The target is DNA polymerase V from Pseudomonadota: MTVKIIGKLTNEGETVLLSLYSDKVKAGFPSPATDYVQNRIDLNTLLIRHPASMYLVEVEGDSMVDIGIYPNDILIVDRSLTACHKDIVIALVDDGFTAKQLILGESIILRAHNENYADIVVKGSLELFGVVASSIRRFKR

The starting antibody Fv, numbered sequentially along each chain, is: VH: QVQLVQSGAEVKKPGSSVKVSCKASGGSFKYVVFHWVRQAPGQGLEWIGRISNYKGKTNYNQKFKGRATITADKSTSTAYMELSSLRSEDTAVYYCARSDLLGPGPMDYWGQGTLVTVSS VL: QIQLTQSPSSLSASVGDRVTITCSASSSSLFVYWYQQKPGKAPKAWIYYGSILDSGVPSRFSGSGSGTDYTLTISSLQPEDFATYYCQQSKNFLATFGGGTKVEIK

Folding the sequences together gives this model.
Amino acid sequence: MTVKIIGKLTNEGETVLLSLYSDKVKAGFPSPATDYVQNRIDLNTLLIRHPASMYLVEVEGDSMVDIGIYPNDILIVDRSLTACHKDIVIALVDDGFTAKQLILGESIILRAHNENYADIVVKGSLELFGVVASSIRRFKR
Amino acid sequence: QVQLVQSGAEVKKPGSSVKVSCKASGGSFKYVVFHWVRQAPGQGLEWIGRISNYKGKTNYNQKFKGRATITADKSTSTAYMELSSLRSEDTAVYYCARSDLLGPGPMDYWGQGTLVTVSS
Amino acid sequence: QIQLTQSPSSLSASVGDRVTITCSASSSSLFVYWYQQKPGKAPKAWIYYGSILDSGVPSRFSGSGSGTDYTLTISSLQPEDFATYYCQQSKNFLATFGGGTKVEIK
């Protein structure tokens, strides 16, 4: 299971403000947009806290589907962060990068979220590319 | 604040060994990698090797394999580097440095350096 | 084990000059760093992953490159920038330093 690094984020970009609804959308009862628009949010500001250190990574496998990361999802990865327990990380294994959950305990474990994949126990050395900060899924291309 | 404090300067005869210590303080060192780097007078930096404080795994520059031994004591947060069969060209300042196993991986904190002089 | 060639080995420049230092490796890695060292002092981490400035590093410094070739650039040299700069690359848990570039006042 692998991921593909597809780009580095830029510090410079045009601000694009999108409306944020004040209440969550409920199934079956859409609210009028004008009644609920209270904030306008730039997605770069919302998602990209450290643009100098953030990269876009495309998911190519299914080892993380049980936490909602699917093939063709786009991950926003921050290389400036120190990874914490339960973070989703991009780690270098064999010939490629893989996404796993970091489990910090008596041993360091790289955990898939798919029952078809075993835990990887780190035996002393680890190469992290970065920490997954966000994921983006597009349903319509 | 993370600090790395090294043992004092040493004067050694050719053929002997030296053991330099590096005590870490001011933070958690569970997921720390200790590096040893030397610098001969007027020369550049030369990486000797590393030890992961996590499980004690070592990696060495091939140039020093067989002569350098890097160890760590987790209970005191102290790393050690021993260099045997010393020669005059081993005269250098020896630095310890740390990197974060779980984060950005540069050697972000350095000790003050230990001068080892090898002369007859 | 990666071999690094750093160029030039030294340079003389005036305050306000643009300075470029190169680092070329025998094989590629995504774990590339730059360090600044002043005489009698330990090195300081300066640029991470080829392009990310350490906290407190002035914005006149930049790093770029990919694969085997990396550069450090100082857009307008300041008096405090006179130092020796080292690139360092890691691969398979082995680290290698470049030979260093001494930046001197003209």
């Amino acid at each position: 299971m692998t991921v593909k690094i597809i780009g580095k984020l830029t510090n410079e970009g045009e601000t694009v403000l999108l409306s944020l609804y004040s209440d969550k959308v409920k199934a079956g009862f859409p609210s009028p947009a004008t009644d609920y628009v209270q904030n306008r949010i730039d997605l770069n500001t919302l998602l990209i806290r450290h643009p100098a250190s953030m990269y876009l990574v495309e998911v190519e496998g299914d080892s993380m589907v049980d936490i909602g990361i699917y093939p063709n999802d786009i991950l926003i990865v921050d290389r400036s962060l120190t990874a914490c327990h339960k973070d989703i990380v991009i780690a270098l294994v064999d010939d490629g990068f893989t996404a796993k959950q970091l489990i910090l305990g008596e041993s360091i474990i790289l955990r898939a979220h798919n029952e078809n994949y075993a835990d990887i126990v780190v035996k002393g050395s680890l190469e992290l590319f970065g920490v997954v900060a966000s994921s983006i899924r597009r349903f319509k291309r | 604040q993370v600090q790395l404090v090294q043992s004092g300067a040493e004067v050694k005869k050719p053929g002997s060994s030296v053991k330099v210590s590096c005590k870490a303080s001011g933070g958690s060192f569970k997921y720390v990698v200790f590096h040893w780097v030397r610098q001969a007078p007027g020369q550049g930096l030369e990486w000797i090797g590393r030890i992961s404080n996590y499980k004690g795994k070592t990696n060495y520059n091939q140039k020093f394999k067989g002569r350098a031994t890097i160890t760590a004591d987790k209970s005191t947060s102290t790393a050690y580097m021993e260099l045997s069969s010393l020669r005059s060209e081993d005269t250098a300042v020896y630095y310890c440095a740390r990197s974060d196993l779980l984060g950005p991986g540069p050697m972000d904190y350095w000790g003050q350096g230990t001068l080892v002089t090898v002369s007859s | 084990q990666i071999q690094l060639t750093q160029s030039p080995s030294s340079l003389s420049a005036s305050v306000g000059d643009r300075v470029t230092i190169t680092c070329s490796a025998s094989s590629s890695s995504l774990f590339v760093y730059w360090y600044q060292q002043k005489p009698g002092k330990a090195p300081k981490a300066w640029i991470y992953y080829g392009s990310i400035l350490d906290s407190g590093v002035p914005s006149r410094f930049s790093g770029s490159g990919s694969g085997t070739d990396y550069t450090l650039t100082i857009s307008s040299l300041q008096p405090e920038d006179f130092a020796t700069y080292y690139c360092q690359q890691s691969k398979n848990f082995l680290a290698t330093f470049g030979g260093g570039t001494k930046v001197e006042i003209k």

All structures and effects on binding here are a model's predictions, not measurements.

Does changing heavy serine 52 to asparagine and light leucine 30 to tyrosine make the starting design bind more tightly? No, predicted binding is far weaker. Heavy Ser52 hydrogen-bonds to the backbone of target Gly124, while light Leu30 rests against target Phe97 and Phe129 and bonds through its backbone to target Arg79. The larger replacements may crowd these spots, but the variant cannot be placed reliably.

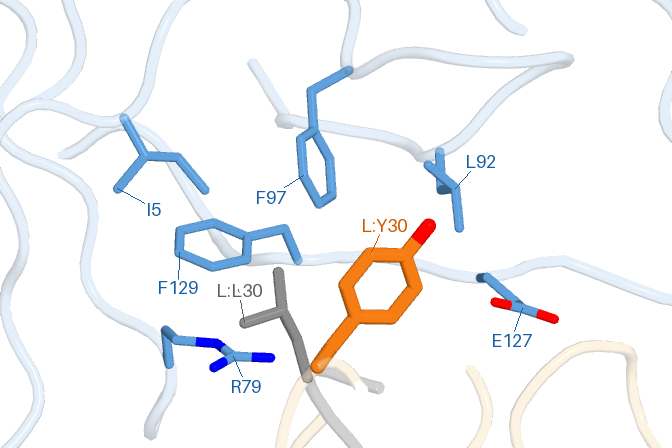
Light leucine 30 to tyrosine is overlaid on the starting pose near target Arg79, Phe97 and Phe129, with the old side chain gray, the new one orange and the target blue. Throughout, dashed lines are the polar contacts of just the one model drawn; the description keeps to bonds found in a majority of the models.

Is heavy serine 99 to arginine, together with heavy proline 104 to serine, a favourable change? Yes, it is predicted to be favourable, and this variant becomes the current lead. Heavy Ser99 has no lasting contact, whereas arginine reaches the backbone of target Leu126 and forms a salt bridge with target Glu127. Heavy Pro104 lies against target Ser80, while serine, which can donate hydrogen bonds as proline cannot, engages the backbone of target Arg79 and Phe129. The antibody also shifts, losing the bond from heavy Ser52 to target Gly124. Either mutation could account for the gain.

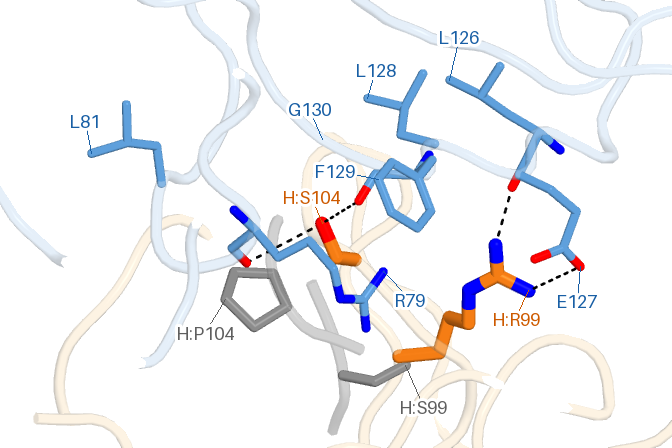
Heavy serine 99 to arginine and proline 104 to serine appear with target Arg79, Leu126, Glu127 and Phe129.

Do heavy lysine 57 to tyrosine and heavy aspartate 100 to asparagine tend to improve or spoil binding? They seem to do neither in the prediction, so the current lead stays. Heavy Tyr57 adds packing against target Lys123 and Gly124, and heavy Asn100 turns a glancing contact with target Thr82 into a hydrogen bond. Losses may offset this, since heavy Tyr31 and Ser104 give up bonds to the target backbone.

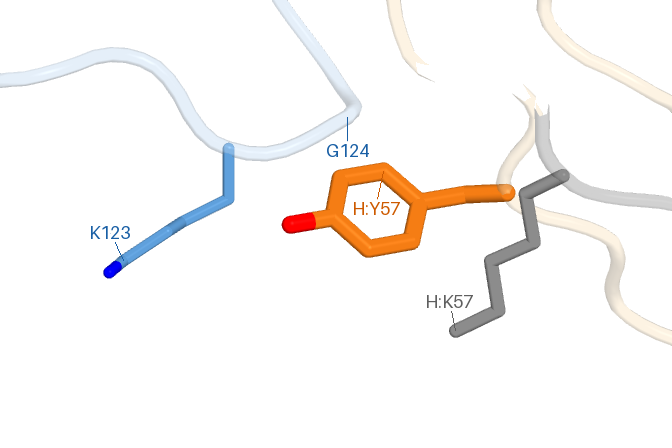
Heavy lysine 57 to tyrosine is shown beside target Lys123 and Gly124.

In which direction do heavy lysine 30 to arginine and heavy tyrosine 54 to phenylalanine push binding? Downward, the model predicts. Heavy Tyr54, in CDR-H2, nestles among target Ser107, Ile108, Val122 and Gly124 and hydrogen-bonds to the backbone of Ile108 and Val122. Phenylalanine lacks the hydroxyl and keeps only the Ile108 packing. That seems the likelier cause, although heavy position 30 also loses a faint contact with target Gly105.

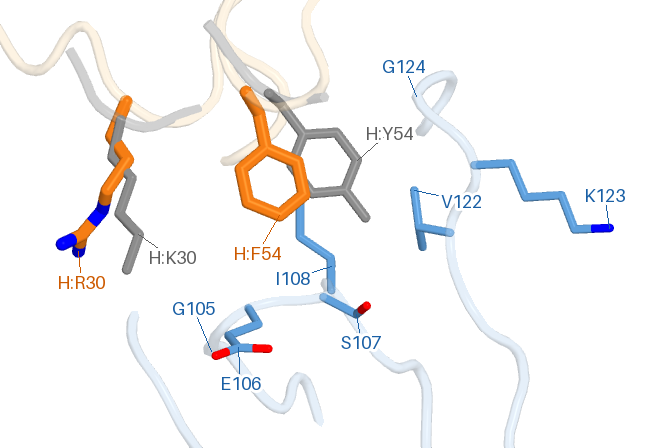
Heavy lysine 30 to arginine and tyrosine 54 to phenylalanine appear with target Gly105, Ile108 and Val122.

Does a variant with heavy lysine 55 to glutamine and light leucine 30 to isoleucine bind more tightly than the current lead? No, it is expected to bind about as tightly, and it is not kept. Heavy position 55 trades a hydrogen bond to target Ser107 for packing against target Lys123. Light position 30 lets go of target Leu92 and Asp95, its neighbours in this pose, which suggests those contacts contribute little.

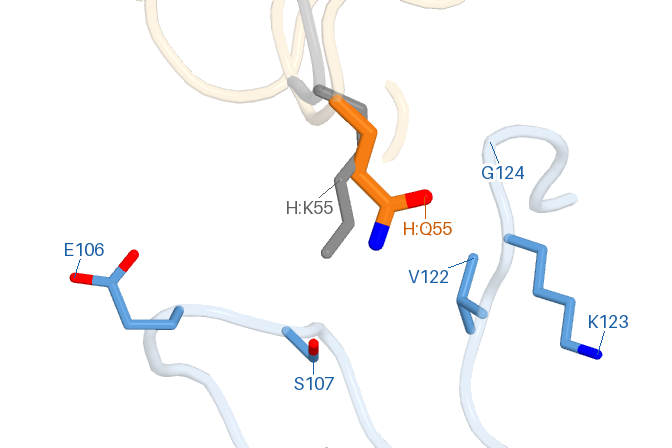
Heavy lysine 55 to glutamine is drawn with target Ser107 and Lys123.

Would you call heavy tyrosine 31 to leucine with heavy tyrosine 54 to arginine favourable? No, the prediction is strongly unfavourable. Heavy Tyr31 covers target Leu104 and Ile108, and heavy Tyr54 meets Ile108 too. No dependable pose emerges, but removing both rings and bringing a charge to this hydrophobic patch is plausibly costly.

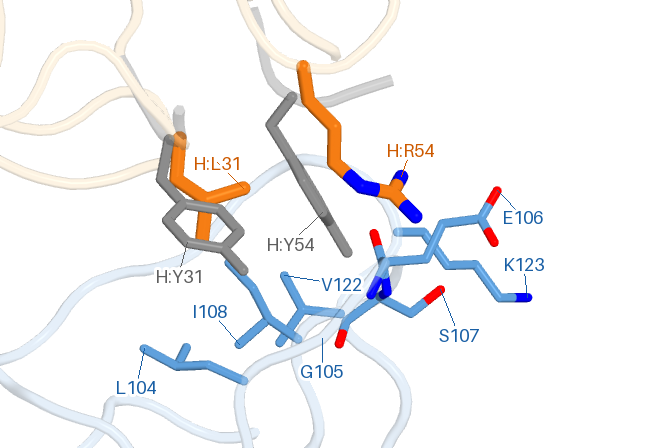
Heavy tyrosine 31 to leucine and tyrosine 54 to arginine are overlaid on the earlier pose near target Leu104, Ile108 and Val122.

Does pairing heavy aspartate 100 to asparagine with light leucine 53 to tyrosine improve or spoil binding? It greatly improves predicted binding, and both mutations join the current lead. Heavy Asn100 hydrogen-bonds to target Thr82, which aspartate only grazes, while light position 53 loses its slight touch on target Tyr55. The pose shifts so that heavy Arg50 bonds to target Ser125 and heavy Ser52 and Lys57 return to target Gly124, although heavy Arg99 loses its salt bridge and backbone bond. The same asparagine brings no net gain alongside heavy Tyr57, so the accompanying mutation seems to matter. Direct contacts do not explain what light Tyr53 contributes.

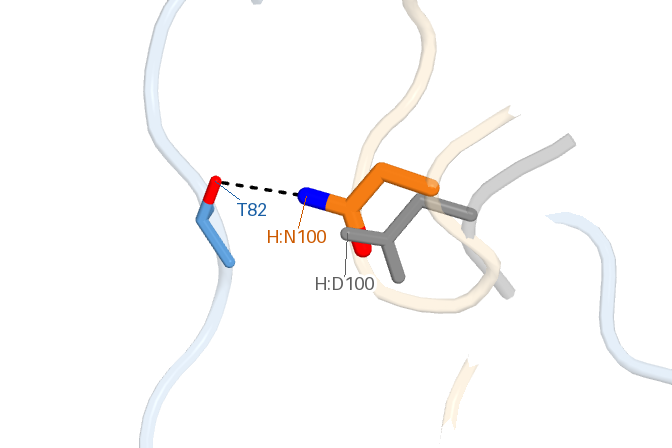
Heavy aspartate 100 to asparagine is shown beside target Thr82.

Which way do heavy tyrosine 31 to asparagine and heavy arginine 99 to leucine move binding? Sharply downward, by prediction. Heavy Arg99 now only brushes target Leu126, while heavy Tyr31 still covers target Leu104 and Ile108. A small polar asparagine probably replaces that ring poorly, though the variant has no trustworthy pose to confirm this.

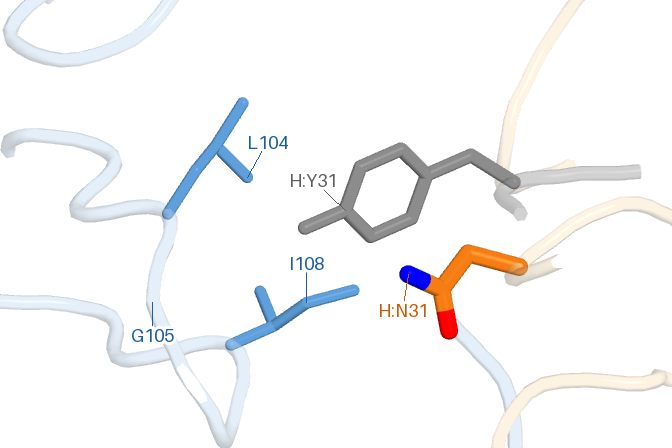
Heavy tyrosine 31 to asparagine is overlaid on the earlier pose near target Leu104, Gly105 and Ile108.

Is binding tighter with heavy tyrosine 54 to arginine and heavy leucine 102 to phenylalanine? No, it is computed to be far weaker. Heavy Leu102, in CDR-H3, pairs its backbone with that of target Ala83 and leans on target Leu104. A bulkier ring might disturb this fit, but the variant's placement is uncertain, and losing heavy Tyr54 could be enough.

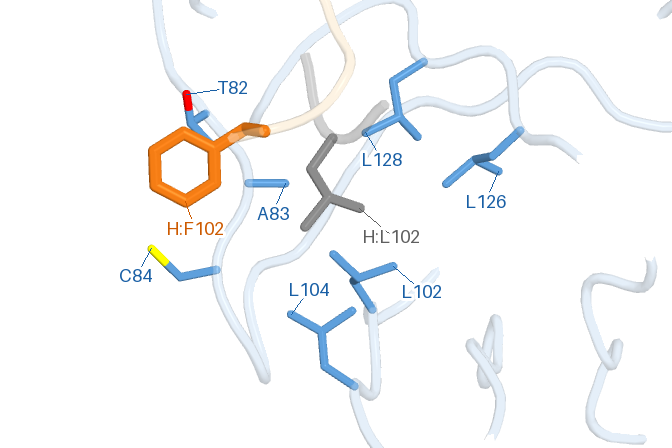
Heavy leucine 102 to phenylalanine is overlaid on the earlier pose near target Ala83, Leu104 and Leu126.

Are heavy tyrosine 54 to histidine and light phenylalanine 31 to leucine favourable together? No, they are modelled as highly unfavourable. Histidine still meets target Ser107 and Ile108 but makes none of tyrosine's backbone bonds, perhaps because it is shorter. Light position 31 leaves target Arg79 for target Leu92, Phe97 and Glu127, so new packing need not mean a better design.

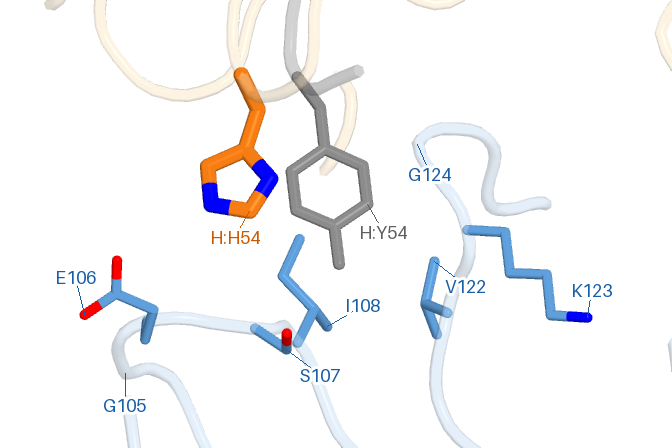
Heavy tyrosine 54 to histidine appears with target Ser107, Ile108 and Val122.

Do heavy tyrosine 54 to valine and heavy serine 104 to glutamate help or spoil binding? They are predicted to spoil it badly. In the current lead, heavy Ser104 bonds to target Arg79 and to the backbone of both Arg79 and target Phe129. Glutamate is longer and cannot donate as a hydroxyl does, and valine lacks tyrosine's reach. With no reliable pose, both explanations remain inferences.

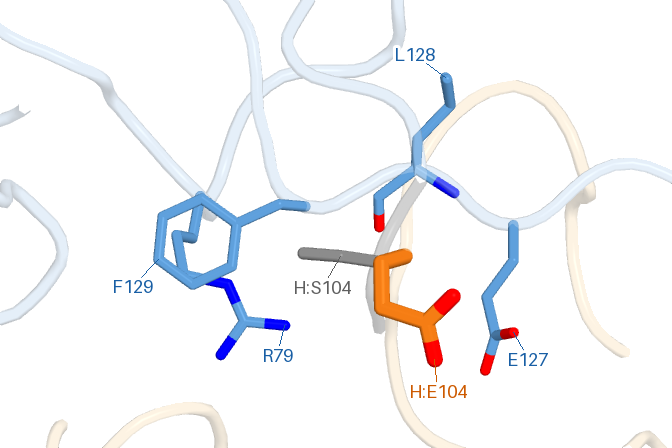
Heavy serine 104 to glutamate is overlaid on the earlier pose near target Arg79 and Phe129.

Where do heavy asparagine 100 to proline and light lysine 91 to serine take binding? Downward, according to the model. Proline has no side-chain amide and loses the hydrogen bond to target Thr82, while light position 91 makes no stable contact either way. Heavy Arg50, Ser52 and Ser104 also lose bonds, perhaps because proline reshapes CDR-H3.

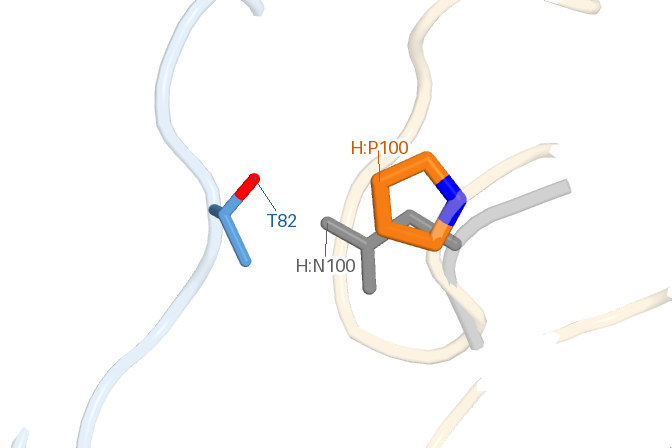
Heavy asparagine 100 to proline is drawn beside target Thr82.

Does the antibody hold on more tightly with heavy tyrosine 31 to valine and heavy asparagine 100 to histidine? No, its predicted hold is much weaker. Valine loses target Leu104 and scarcely reaches target Ile108, which suggests that hydrophobicity without size is insufficient here. Histidine rests against target Thr82 without asparagine's hydrogen bond, so both mutations may contribute.

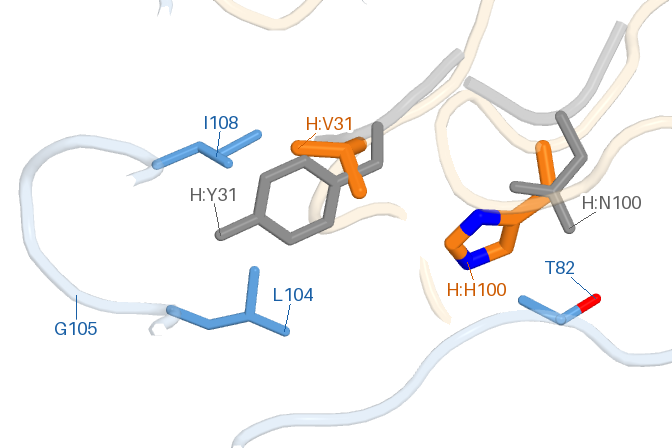
Heavy tyrosine 31 to valine and asparagine 100 to histidine appear with target Thr82, Leu104 and Ile108.

Could light phenylalanine 31 to glutamate with light phenylalanine 93 to asparagine be favourable? No, the computed effect is very unfavourable. Light Phe31 lies against target Arg79, and light Phe93, in CDR-L3, spans target Ser125, Leu126 and Glu127. Glutamate could in principle pair with that arginine, but the model finds no convincing pose, possibly because so much aromatic surface is gone.

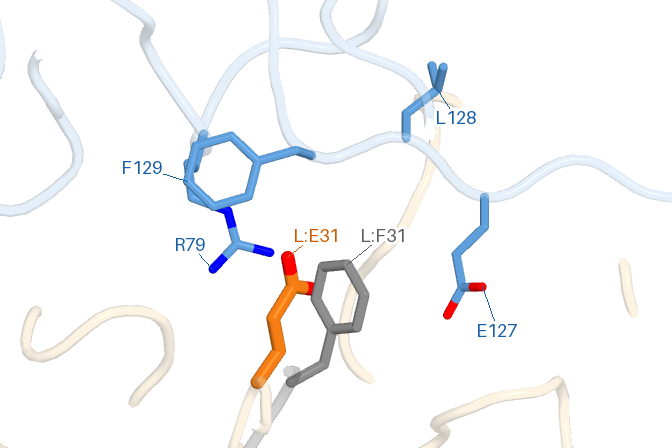
Light phenylalanine 31 to glutamate is overlaid on the earlier pose near target Arg79 and Glu127.

Would heavy serine 104 to glutamate and light asparagine 92 to histidine improve binding or spoil it? They are expected to spoil it severely. Light Asn92 only skims target Glu127, so suspicion falls on losing the hydrogen bonds of heavy Ser104. The pose is again unresolved, however, and neither trial with this glutamate isolates it.

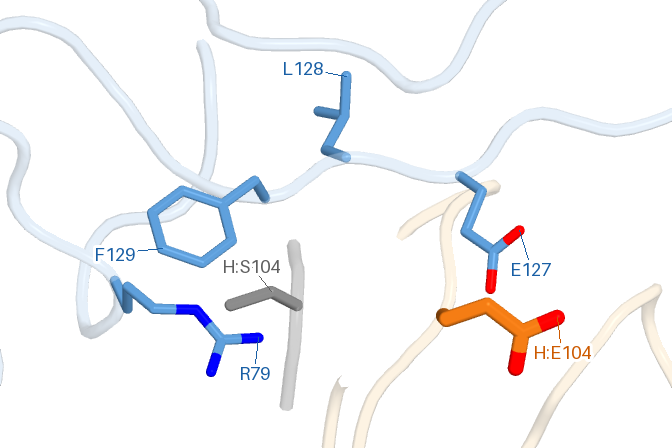
Heavy serine 104 to glutamate is overlaid on the earlier pose beside target Arg79, Glu127 and Phe129.

In which direction do heavy tyrosine 54 to methionine and light leucine 30 to threonine send binding? Far downward, in the prediction. Methionine, like phenylalanine, keeps only the contact with target Ile108, suggesting again that a nonpolar side chain cannot stand in for this tyrosine. The smaller light Thr30 loses target Phe97 and just grazes target Leu92.

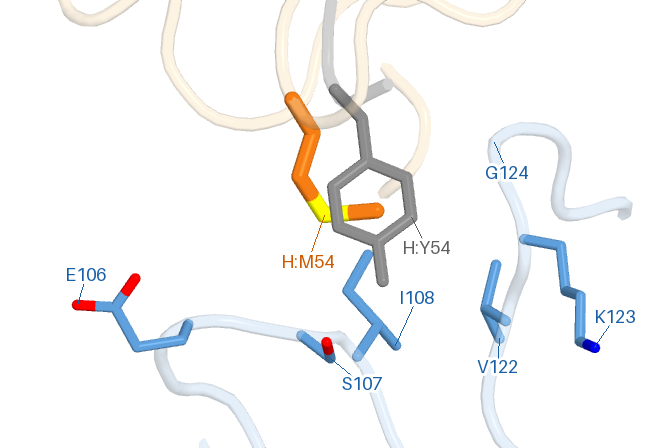
Heavy tyrosine 54 to methionine is shown with target Ser107, Ile108 and Val122.

Do heavy lysine 30 to aspartate and light serine 51 to phenylalanine give tighter binding than the current lead has? No, modelled binding is weaker. Light position 51 exchanges a hydrogen bond to the backbone of target Ala52 for packing against target Ala52, Ser53 and Ser80. Heavy position 30 loses its marginal contact with target Gly105, and heavy Ser104 loses a bond to target Arg79. The added packing and a new bond from light Gly50 to target Lys8 apparently do not compensate.

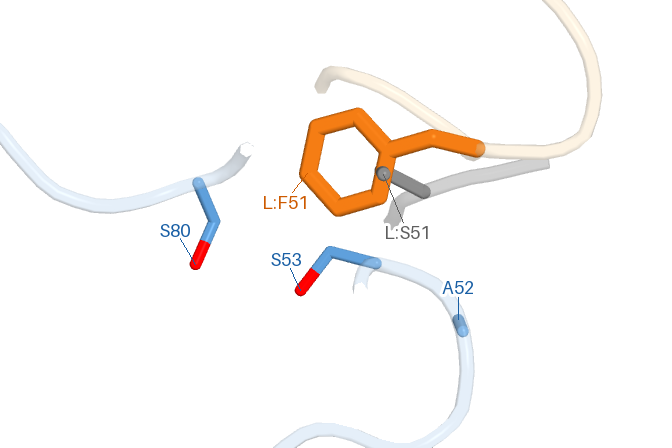
Light serine 51 to phenylalanine appears with target Ala52, Ser53 and Ser80.

The best design carries heavy serine 99 to arginine, heavy aspartate 100 to asparagine, heavy proline 104 to serine and light leucine 53 to tyrosine. It is predicted to bind far better than the start, with a confidently modelled interface.

Its sequence is: VH: QVQLVQSGAEVKKPGSSVKVSCKASGGSFKYVVFHWVRQAPGQGLEWIGRISNYKGKTNYNQKFKGRATITADKSTSTAYMELSSLRSEDTAVYYCARRNLLGSGPMDYWGQGTLVTVSS VL: QIQLTQSPSSLSASVGDRVTITCSASSSSLFVYWYQQKPGKAPKAWIYYGSIYDSGVPSRFSGSGSGTDYTLTISSLQPEDFATYYCQQSKNFLATFGGGTKVEIK

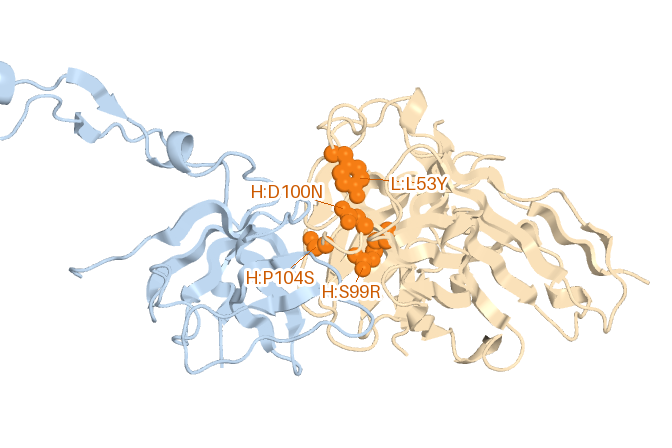
The whole final complex shows the target in pale blue and the binder in pale orange, with side chains that differ from the start as orange spheres.

The predictions favour a binder that covers this target's hydrophobic patches while hydrogen-bonding to its exposed backbone. Tyrosine at heavy 54 does both around target Ile108 and Val122. Tyrosine at heavy 31 and leucines at heavy 101 and 102 cover target Leu104, Ile108 and Leu126. On the light chain, Leu30, Phe31 and Phe93 supply nonpolar surface against target Phe97, Arg79 and the stretch from Ser125 to Glu127, respectively.

Compact polar side chains are favoured around this packing: serine at heavy 104 for target Arg79 and Phe129, asparagine at heavy 100 for target Thr82, and serines at heavy 52 and light 51 for the target backbone. Heavy Arg99 and light Tyr53 belong to the improving pairs, though neither ends with a firm contact.

The predictions argue against replacing the contacting aromatic rings, putting glutamate at heavy 104, or trading small hydrogen-bonding residues for bulk. Because every trial changes a pair of residues, these preferences are inferences, best supported at heavy 54 and 31, where every variant lacking the tyrosine is predicted to bind less well.